A tryptophan lay at the heart of the site on the target, a site-specific integrase from Streptomyces (possibly a single domain of it). Around it spread a largely nonpolar surface, edged with arginines and acidic residues.

Target sequence: MLQGDAPERDLAAFVLPELGRLQDTGDQWAPYQLLDQDGVVVDPVRVFFAELQAEDKPASTVRSYGMDLLRWWRFLWALNIEWNRATRTDARDFIRWMQIANKPQRLH

Starting minibinder, 87 residues: MSEEELAEELAEEIQEFVAELRRAPGGSPREKKKIVIEFARELRKSEAYKRLDERLKTFVLAFLVMLVNAVLKKAEEEEEEEEEERQ

Structure prediction before any mutation:
Amino acid sequence: MLQGDAPERDLAAFVLPELGRLQDTGDQWAPYQLLDQDGVVVDPVRVFFAELQAEDKPASTVRSYGMDLLRWWRFLWALNIEWNRATRTDARDFIRWMQIANKPQRLH
Amino acid sequence: MSEEELAEELAEEIQEFVAELRRAPGGSPREKKKIVIEFARELRKSEAYKRLDERLKTFVLAFLVMLVNAVLKKAEEEEEEEEEERQ
């Protein structure tokens, strides 16, 4: 019986699943949306993007935030955590993972 | 204290706030939204938030919105069910 024991995974080696995607809608009112693996829009991200639009953020900014949110969503899925039940520990681990992944990222 | 540690503390405050919001009896979705708006305003004024770079600020706000979204949607569903049952 497994104990659900990836709380201190080696974050440097952690690989996100290729689930979901950030879709360019072509619609200036909602230029991006986050889709889960079934092609269904992830609702809390849609709400967040609507708030960014209300603040008049440019589409490139929305896209950049969307890529981080896609990684967050994939991170939670890899850990079998529902997005609405994430804890402060999950956020801590994701924040640390972002810093690690960011250093070897596409700086070309 | 590093930016990462500040963001972790804010995530903890957010989780505690959401837990209290979830436990609060009887609040309408509108009342809960007002409480969330005030919390977000205070969060954005905090020294810890102001010291974060833009990516961490964005994550902190997204974390709040995602967790609160579930609480608010549940409150809306409960209000609709109660109205239907009272007819």
């Amino acid at each position: 019986m497994l104990q659900g024991d990836a709380p201190e995974r080696d974050l440097a080696a952690f690989v996100l699943p290729e689930l979901g995607r950030l879709q360019d809608t072509g619609d200036q009112w909602a230029p991006y949306q986050l889709l889960d693996q079934d092609g269904v829009v992830v609702d809390p991200v849609r709400v967040f993007f609507a708030e960014l639009q209300a603040e008049d953020k440019p589409a490139s900014t929305v896209r950049s935030y969307g890529m981080d949110l896609l990684r967050w969503w994939r991170f939670l899925w890899a850990l079998n955590i529902e997005w609405n039940r994430a804890t402060r520990t999950d956020a801590r681990d994701f924040i640390r993972w972002m810093q690690i992944a960011n250093k070897p990222q596409r700086l070309h | 204290m590093s930016e990462e540690e500040l963001a972790e503390e804010l995530a903890e405050e957010i989780q505690e706030f959401v837990a209290e919001l979830r436990r609060a009896p009887g609040g309408s979705p509108r009342e809960k939204k007002k409480i969330v708006i005030e919390f977000a305003r205070e969060l954005r004024k905090s020294e810890a938030y102001k010291r974060l770079d833009e990516r961490l600020k964005t994550f902190v706000l997204a974390f709040l919105v995602m967790l609160v979204n579930a609480v608010l949607k549940k409150a809306e569903e409960e209000e609709e069910e109660e109205e239907e049952e009272r007819q």

The binder laid helix 4 across the target's Trp72 and its neighbours, while helix 1 ran past the target's Arg88, Arg92 and Arg96. All structures and binding outcomes were computed, not measured.

Trial 1 was F63I. The binder's Phe63, in helix 4, had rested against the target's Trp72, Ala86, Thr87 and Ala91. F63I versus the starting design in predicted binding: a large advantage to the start, which remained the incumbent. The variant could not be placed reliably on the target. A shorter, branched side chain probably could not fill the space of the flat ring.

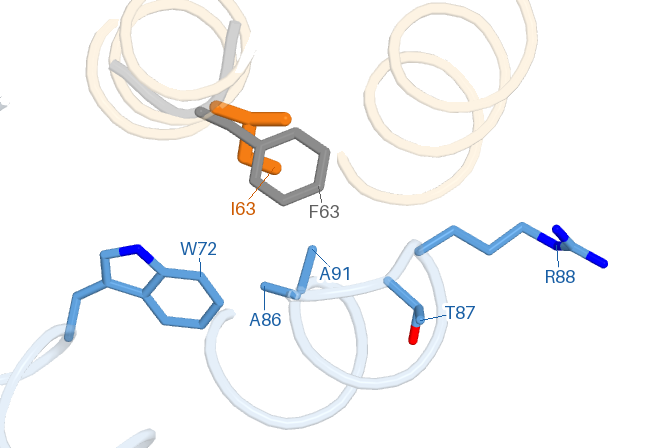
F63I laid onto the earlier design's pose, with the old side chain gray, the new one orange, and target residues Trp72, Ala86, Thr87, Arg88 and Ala91 blue. These views use one predicted model apiece and draw its polar contacts as dashes; the discussion ignores those that don't recur across predictions.

Trial 2, E12G, removed a helix 1 glutamate that had formed a salt bridge with the target's Arg88. One would expect this variant to bind more tightly than the incumbent, and it was carried forward. Gly12 only grazed Arg88, but the binder's Glu8 moved its salt bridge from the target's Arg96 to Arg88, possibly a more favourable pairing.

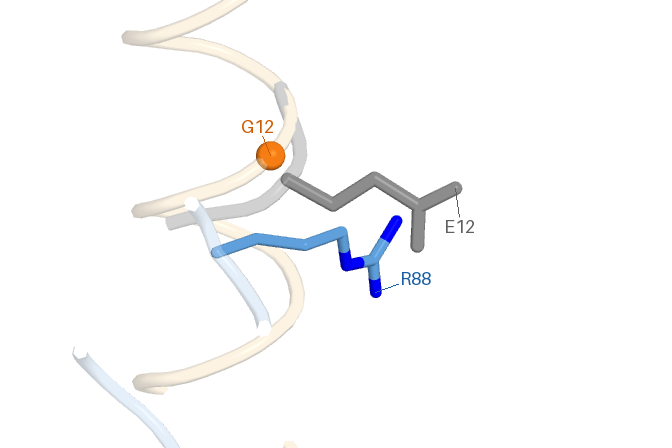
E12G beside the target's Arg88.

Trial 3, A62G, took away a helix 4 methyl group that had touched the target's Phe48 and Leu69. Carrying it, the binder was impaired in modelled binding, so alanine stayed. Gly62 kept only a faint contact with Leu69. It likely left a small cavity, and glycine may also have loosened the helix.

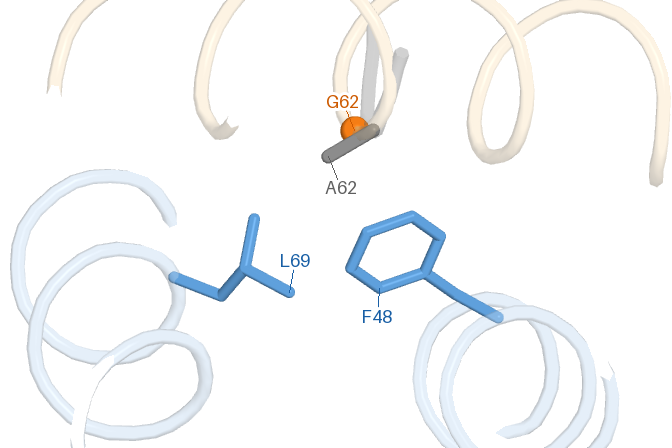
A62G with the target's Phe48 and Leu69.

Trial 4 was Q15F. In helix 1, Gln15 had touched the target's Thr87 and hydrogen-bonded to the backbone of Arg88. The predicted interaction suffered greatly, and the incumbent stood. No dependable structure of the complex emerged, though a bulky ring with no hydrogen-bonding group was plausibly a poor match for that backbone.

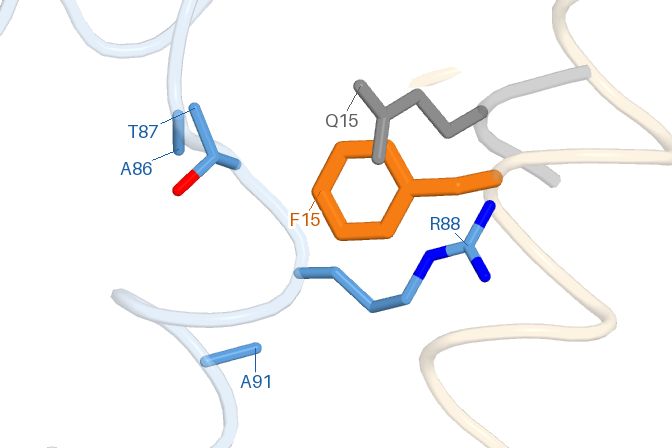
Q15F near the target's Ala86, Thr87, Arg88 and Ala91.

Trial 5 was G12Q/F63Y. The binder's Gly12 had skimmed the target's Arg88, and Phe63 had sat among its Trp72, Ala86, Thr87 and Ala91. The pair was classed as strongly affinity-reducing in the prediction and was dropped. Gln12 hydrogen-bonded to Arg88, and Tyr63 to the backbone of Thr87 and Arg88, but the binder's Glu4 and Met66 lost packing. Accommodating the hydroxyl may have shifted the binder, although neither substitution was tested alone.

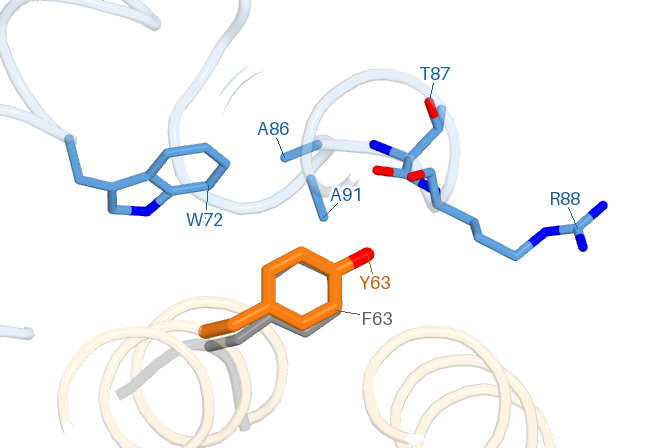
F63Y among the target's Trp72, Ala86, Thr87, Arg88 and Ala91.

Trial 6, N69Y, replaced a helix 4 asparagine that had touched the target's Pro44 and Trp83. Per the model, binding moved upward, and the variant became the incumbent. Tyr69 kept both contacts, reached the target's Val47 and hydrogen-bonded to its Asp43. The wider coverage apparently outweighed the loss of a salt bridge between Asp43 and the binder's Lys73.

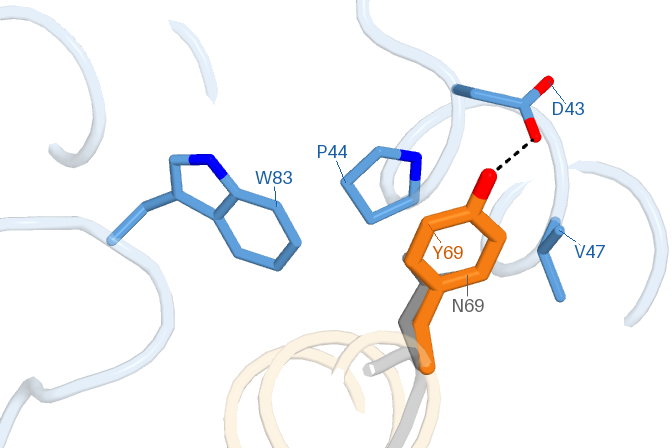
N69Y with the target's Asp43, Pro44, Val47 and Trp83.

Trial 7 was F59Y. The binder's Phe59, in helix 4, had nestled among the target's Trp72, Ala91, Phe94 and Ile95. F59Y versus the incumbent in computed binding: a large advantage to the incumbent. Tyr59 touched the same residues, but the binder's Glu8 lost its bridge to the target's Arg88, and Glu54 its hold on the target's Tyr65. A hydroxyl was probably costly to bury in so nonpolar a pocket.

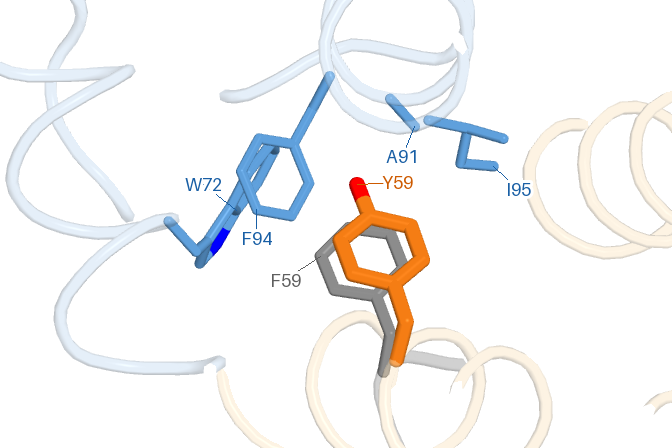
F59Y among the target's Trp72, Ala91, Phe94 and Ile95.

Trial 8, F59L, exchanged the same ring, in the same pocket, for an aliphatic side chain. One would expect this variant to bind more weakly than the incumbent, and it was set aside. Leu59 touched the target's Phe94 and Met98 but not Trp72, Ala91 or Ile95, suggesting that hydrophobicity without the ring's reach was not enough.

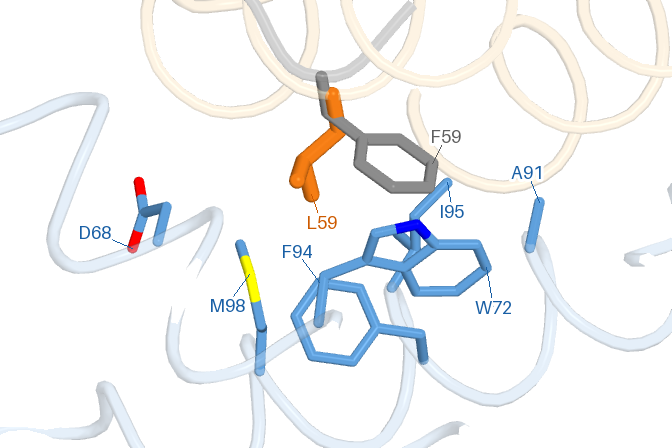
F59L with target residues including Trp72, Phe94, Ile95 and Met98.

Trial 9, Q15M, replaced the binder glutamine that lay against the target's Thr87 and bonded to its Arg88 backbone. With methionine there, the binder was severely impaired in predicted binding, so glutamine stayed. Met15 still touched Thr87, but the hydrogen bond was gone, as was the bridge from the binder's Glu8 to Arg88. Similar length seemed no substitute for the amide.

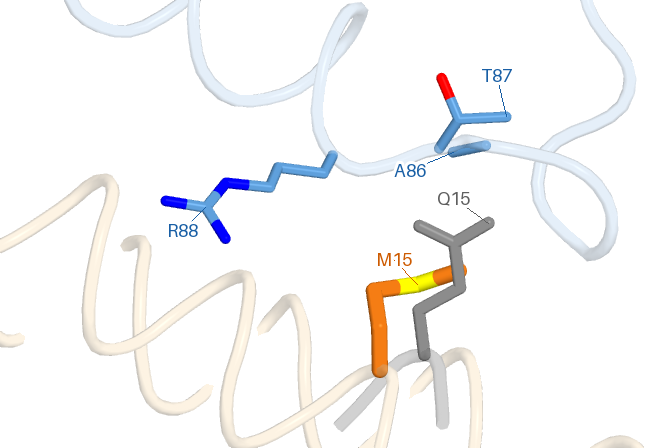
Q15M beside the target's Ala86, Thr87 and Arg88.

Trial 10 was E4V/L61F. Glu4 in helix 1 had touched the target's Ile95 and Gln99, and Leu61 in helix 4 its Phe48. The modelled interaction benefited, and both substitutions were kept. Val4 met the target's Arg96, Phe61 spanned its Phe48 and Glu51, and the binder's Glu8 gained a salt bridge to Arg92. Either the broader ring or the added charge pair could have helped; the credit could not be divided between the substitutions.

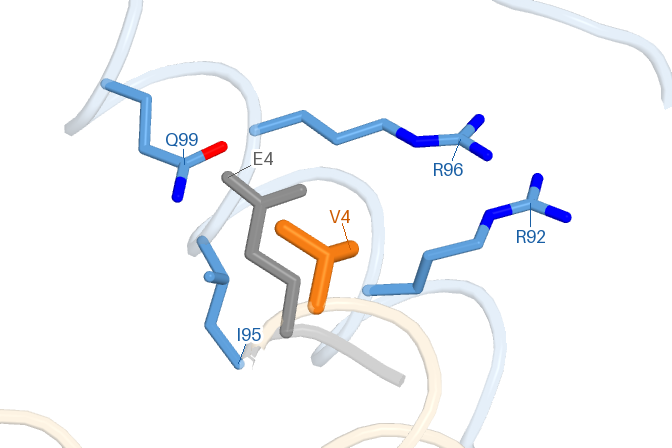
E4V near the target's Arg92, Ile95, Arg96 and Gln99.

Trial 11, A62F, enlarged the binder alanine facing the target's Phe48 and Leu69. Its predicted classification was roughly affinity-neutral, and the incumbent stayed. Phe62 additionally reached the target's Val45 and Trp72, while the binder's Phe61, Val65 and Met66 gave up some packing. Gains and losses may have cancelled.

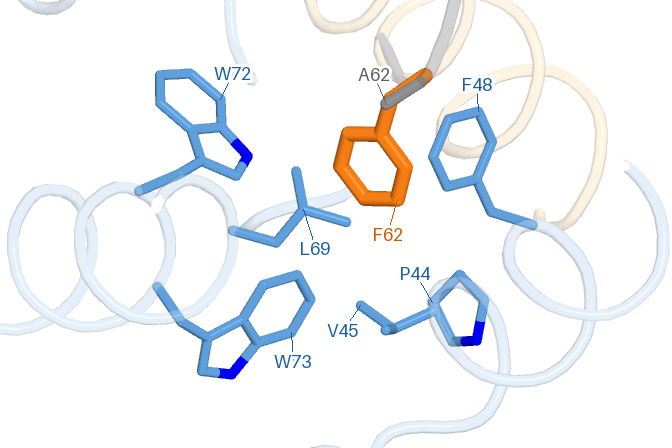
A62F with target residues including Val45, Phe48, Leu69 and Trp72.

Trial 12 was E8Q. The binder's Glu8 had been salt-bridged to the target's Arg88 and Arg92. Per the model, binding moved downward, and the substitution was not kept. Gln8 lay against both arginines without bridging either. With the shape nearly preserved, the missing negative charge was the likely cause.

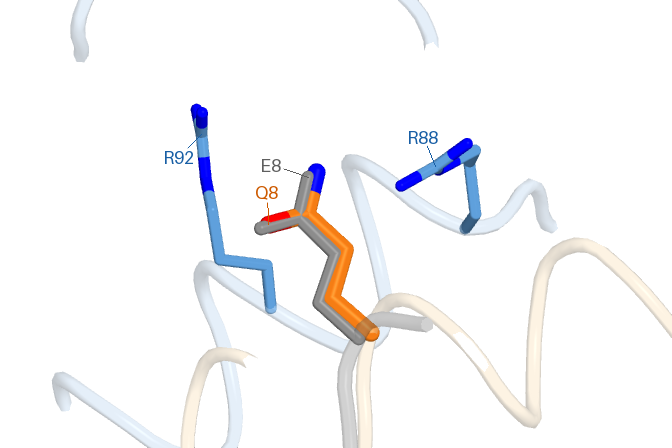
E8Q with the target's Arg88 and Arg92.

Trial 13, E8L, made that same arginine-paired position nonpolar. Against the incumbent, the predicted advantage went to the incumbent by a wide margin. Leu8 touched the target's Arg92 and made a backbone hydrogen bond to Arg88, but no salt bridges. Leucine presumably suited these charged neighbours even less than polar glutamine had.

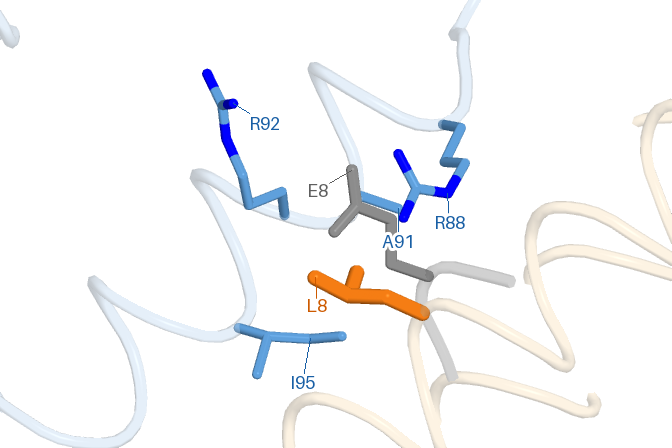
E8L near the target's Arg88, Ala91, Arg92 and Ile95.

Trial 14 repeated Q15M on the newer incumbent, whose Gln15 still touched the target's Thr87 and bonded to the Arg88 backbone. One would expect the variant to bind far more weakly, and it was discarded. Met15 touched both residues without the hydrogen bond, and the binder's Glu8 traded its bridges with the target's Arg88 and Arg92 for Arg96. Both methionine trials suggested that Gln15 helped hold helix 1 in register.

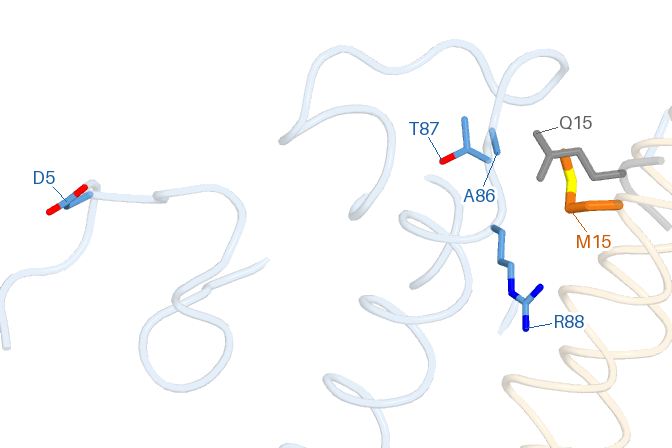
Q15M with the target's Asp5, Ala86, Thr87 and Arg88.

Trial 15, F59P, replaced the binder ring lodged among the target's Trp72, Ala91, Phe94 and Ile95. Carrying proline, the binder was greatly impaired in computed binding, and the incumbent stood. The prediction settled on no trustworthy arrangement. Proline, which lacks a backbone NH, probably disturbed helix 4 as well as vacating the pocket.

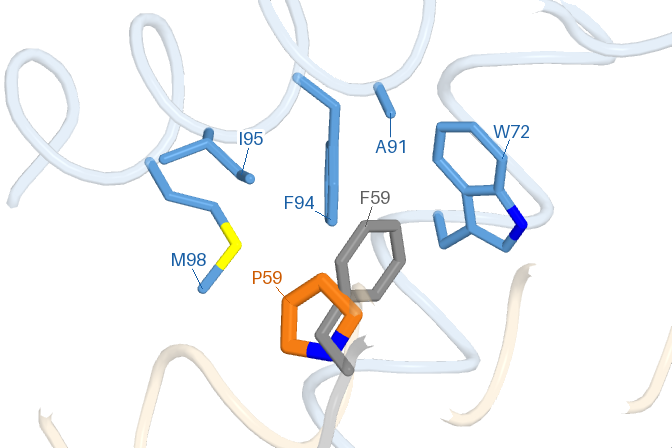
F59P with the target's Trp72, Ala91, Phe94, Ile95 and Met98.

Trial 16 was Y69R. The binder's Tyr69 had hydrogen-bonded to the target's Asp43 and covered Pro44, Val47 and Trp83. The predicted interaction was essentially unaffected, and tyrosine stayed. Arg69 formed a salt bridge with Asp43 and still touched Pro44 and Val47. Losing Trp83 and approaching the target's positively charged Arg46 may have offset the new bridge.

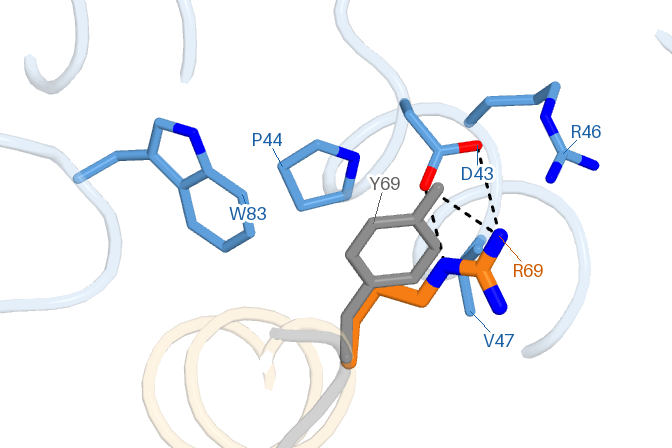
Y69R among the target's Asp43, Pro44, Arg46, Val47 and Trp83.

Trial 17 was E54S/Y69M, both in helix 4. Glu54 had only brushed the target's Tyr65, while Tyr69 had engaged its Asp43, Pro44, Val47 and Trp83. The pair was computed to be strongly affinity-reducing and was dropped. Ser54 likewise brushed Tyr65, and Met69 retained only Pro44 and Val47. The loss of Asp43 and Trp83 offered a plausible reason, but a contribution from serine could not be excluded.

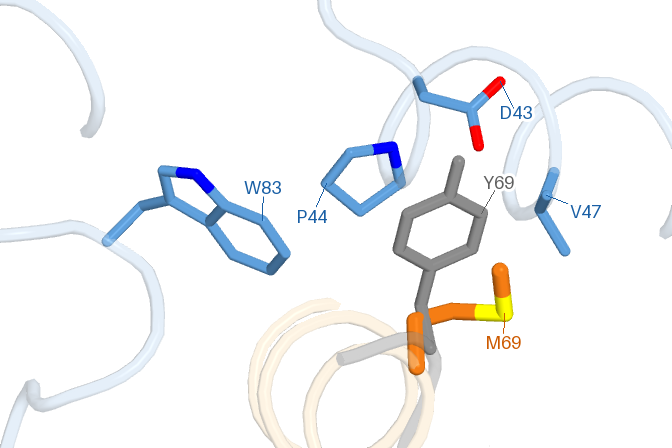
Y69M with the target's Asp43, Pro44, Val47 and Trp83.

Trial 18, T58G, removed a helix 4 threonine that had touched the target's Phe48 and hydrogen-bonded to its Tyr65. Per the model, binding moved upward, and the variant became the incumbent. Gly58 hardly reached either residue, but the binder's Glu54 gained a backbone hydrogen bond to Tyr65, and Phe59 reached the target's Leu69. Removing the side chain may have let this end of the helix settle closer, although the binder's Met66 lost some packing further along.

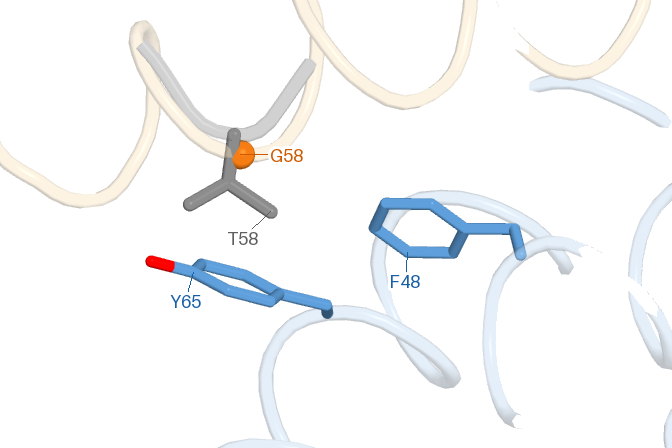
T58G beside the target's Phe48 and Tyr65.

The best design overall carried E4V/E12G/T58G/L61F/N69Y. It was predicted to bind far better than the start, with a confidently modelled interface.

Final sequence: MSEVELAEELAGEIQEFVAELRRAPGGSPREKKKIVIEFARELRKSEAYKRLDERLKGFVFAFLVMLVYAVLKKAEEEEEEEEEERQ

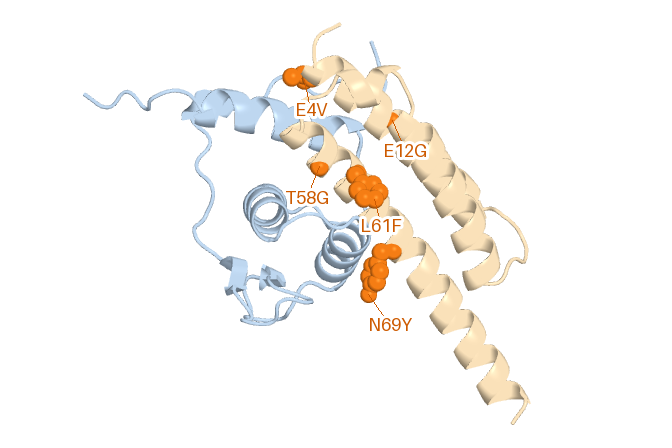
The whole final complex, with the target pale blue, the binder pale orange and the side chains that differ from the start as orange spheres.

The predictions favoured a binder with a nonpolar helix 4 face built on Phe59 and Phe63, both against the target's Trp72. Along that helix, they favoured at least a methyl group at position 62, where phenylalanine added no net gain, and glycine at 58. Position 69 did best with a large side chain that could both pack and bond to the target's Asp43, tyrosine and arginine serving about equally. Phe61 and Val4 were supported only as a pair.

On helix 1, the predictions favoured specific polar partners: a negative charge at position 8 for the target's Arg88 and Arg92, and glutamine at 15 for the Arg88 backbone, with glycine preferred over glutamate at 12. They disfavoured a smaller side chain, a hydroxyl or proline at 59, isoleucine and possibly tyrosine at 63, glycine at 62, an uncharged residue at 8 and a nonpolar one at 15.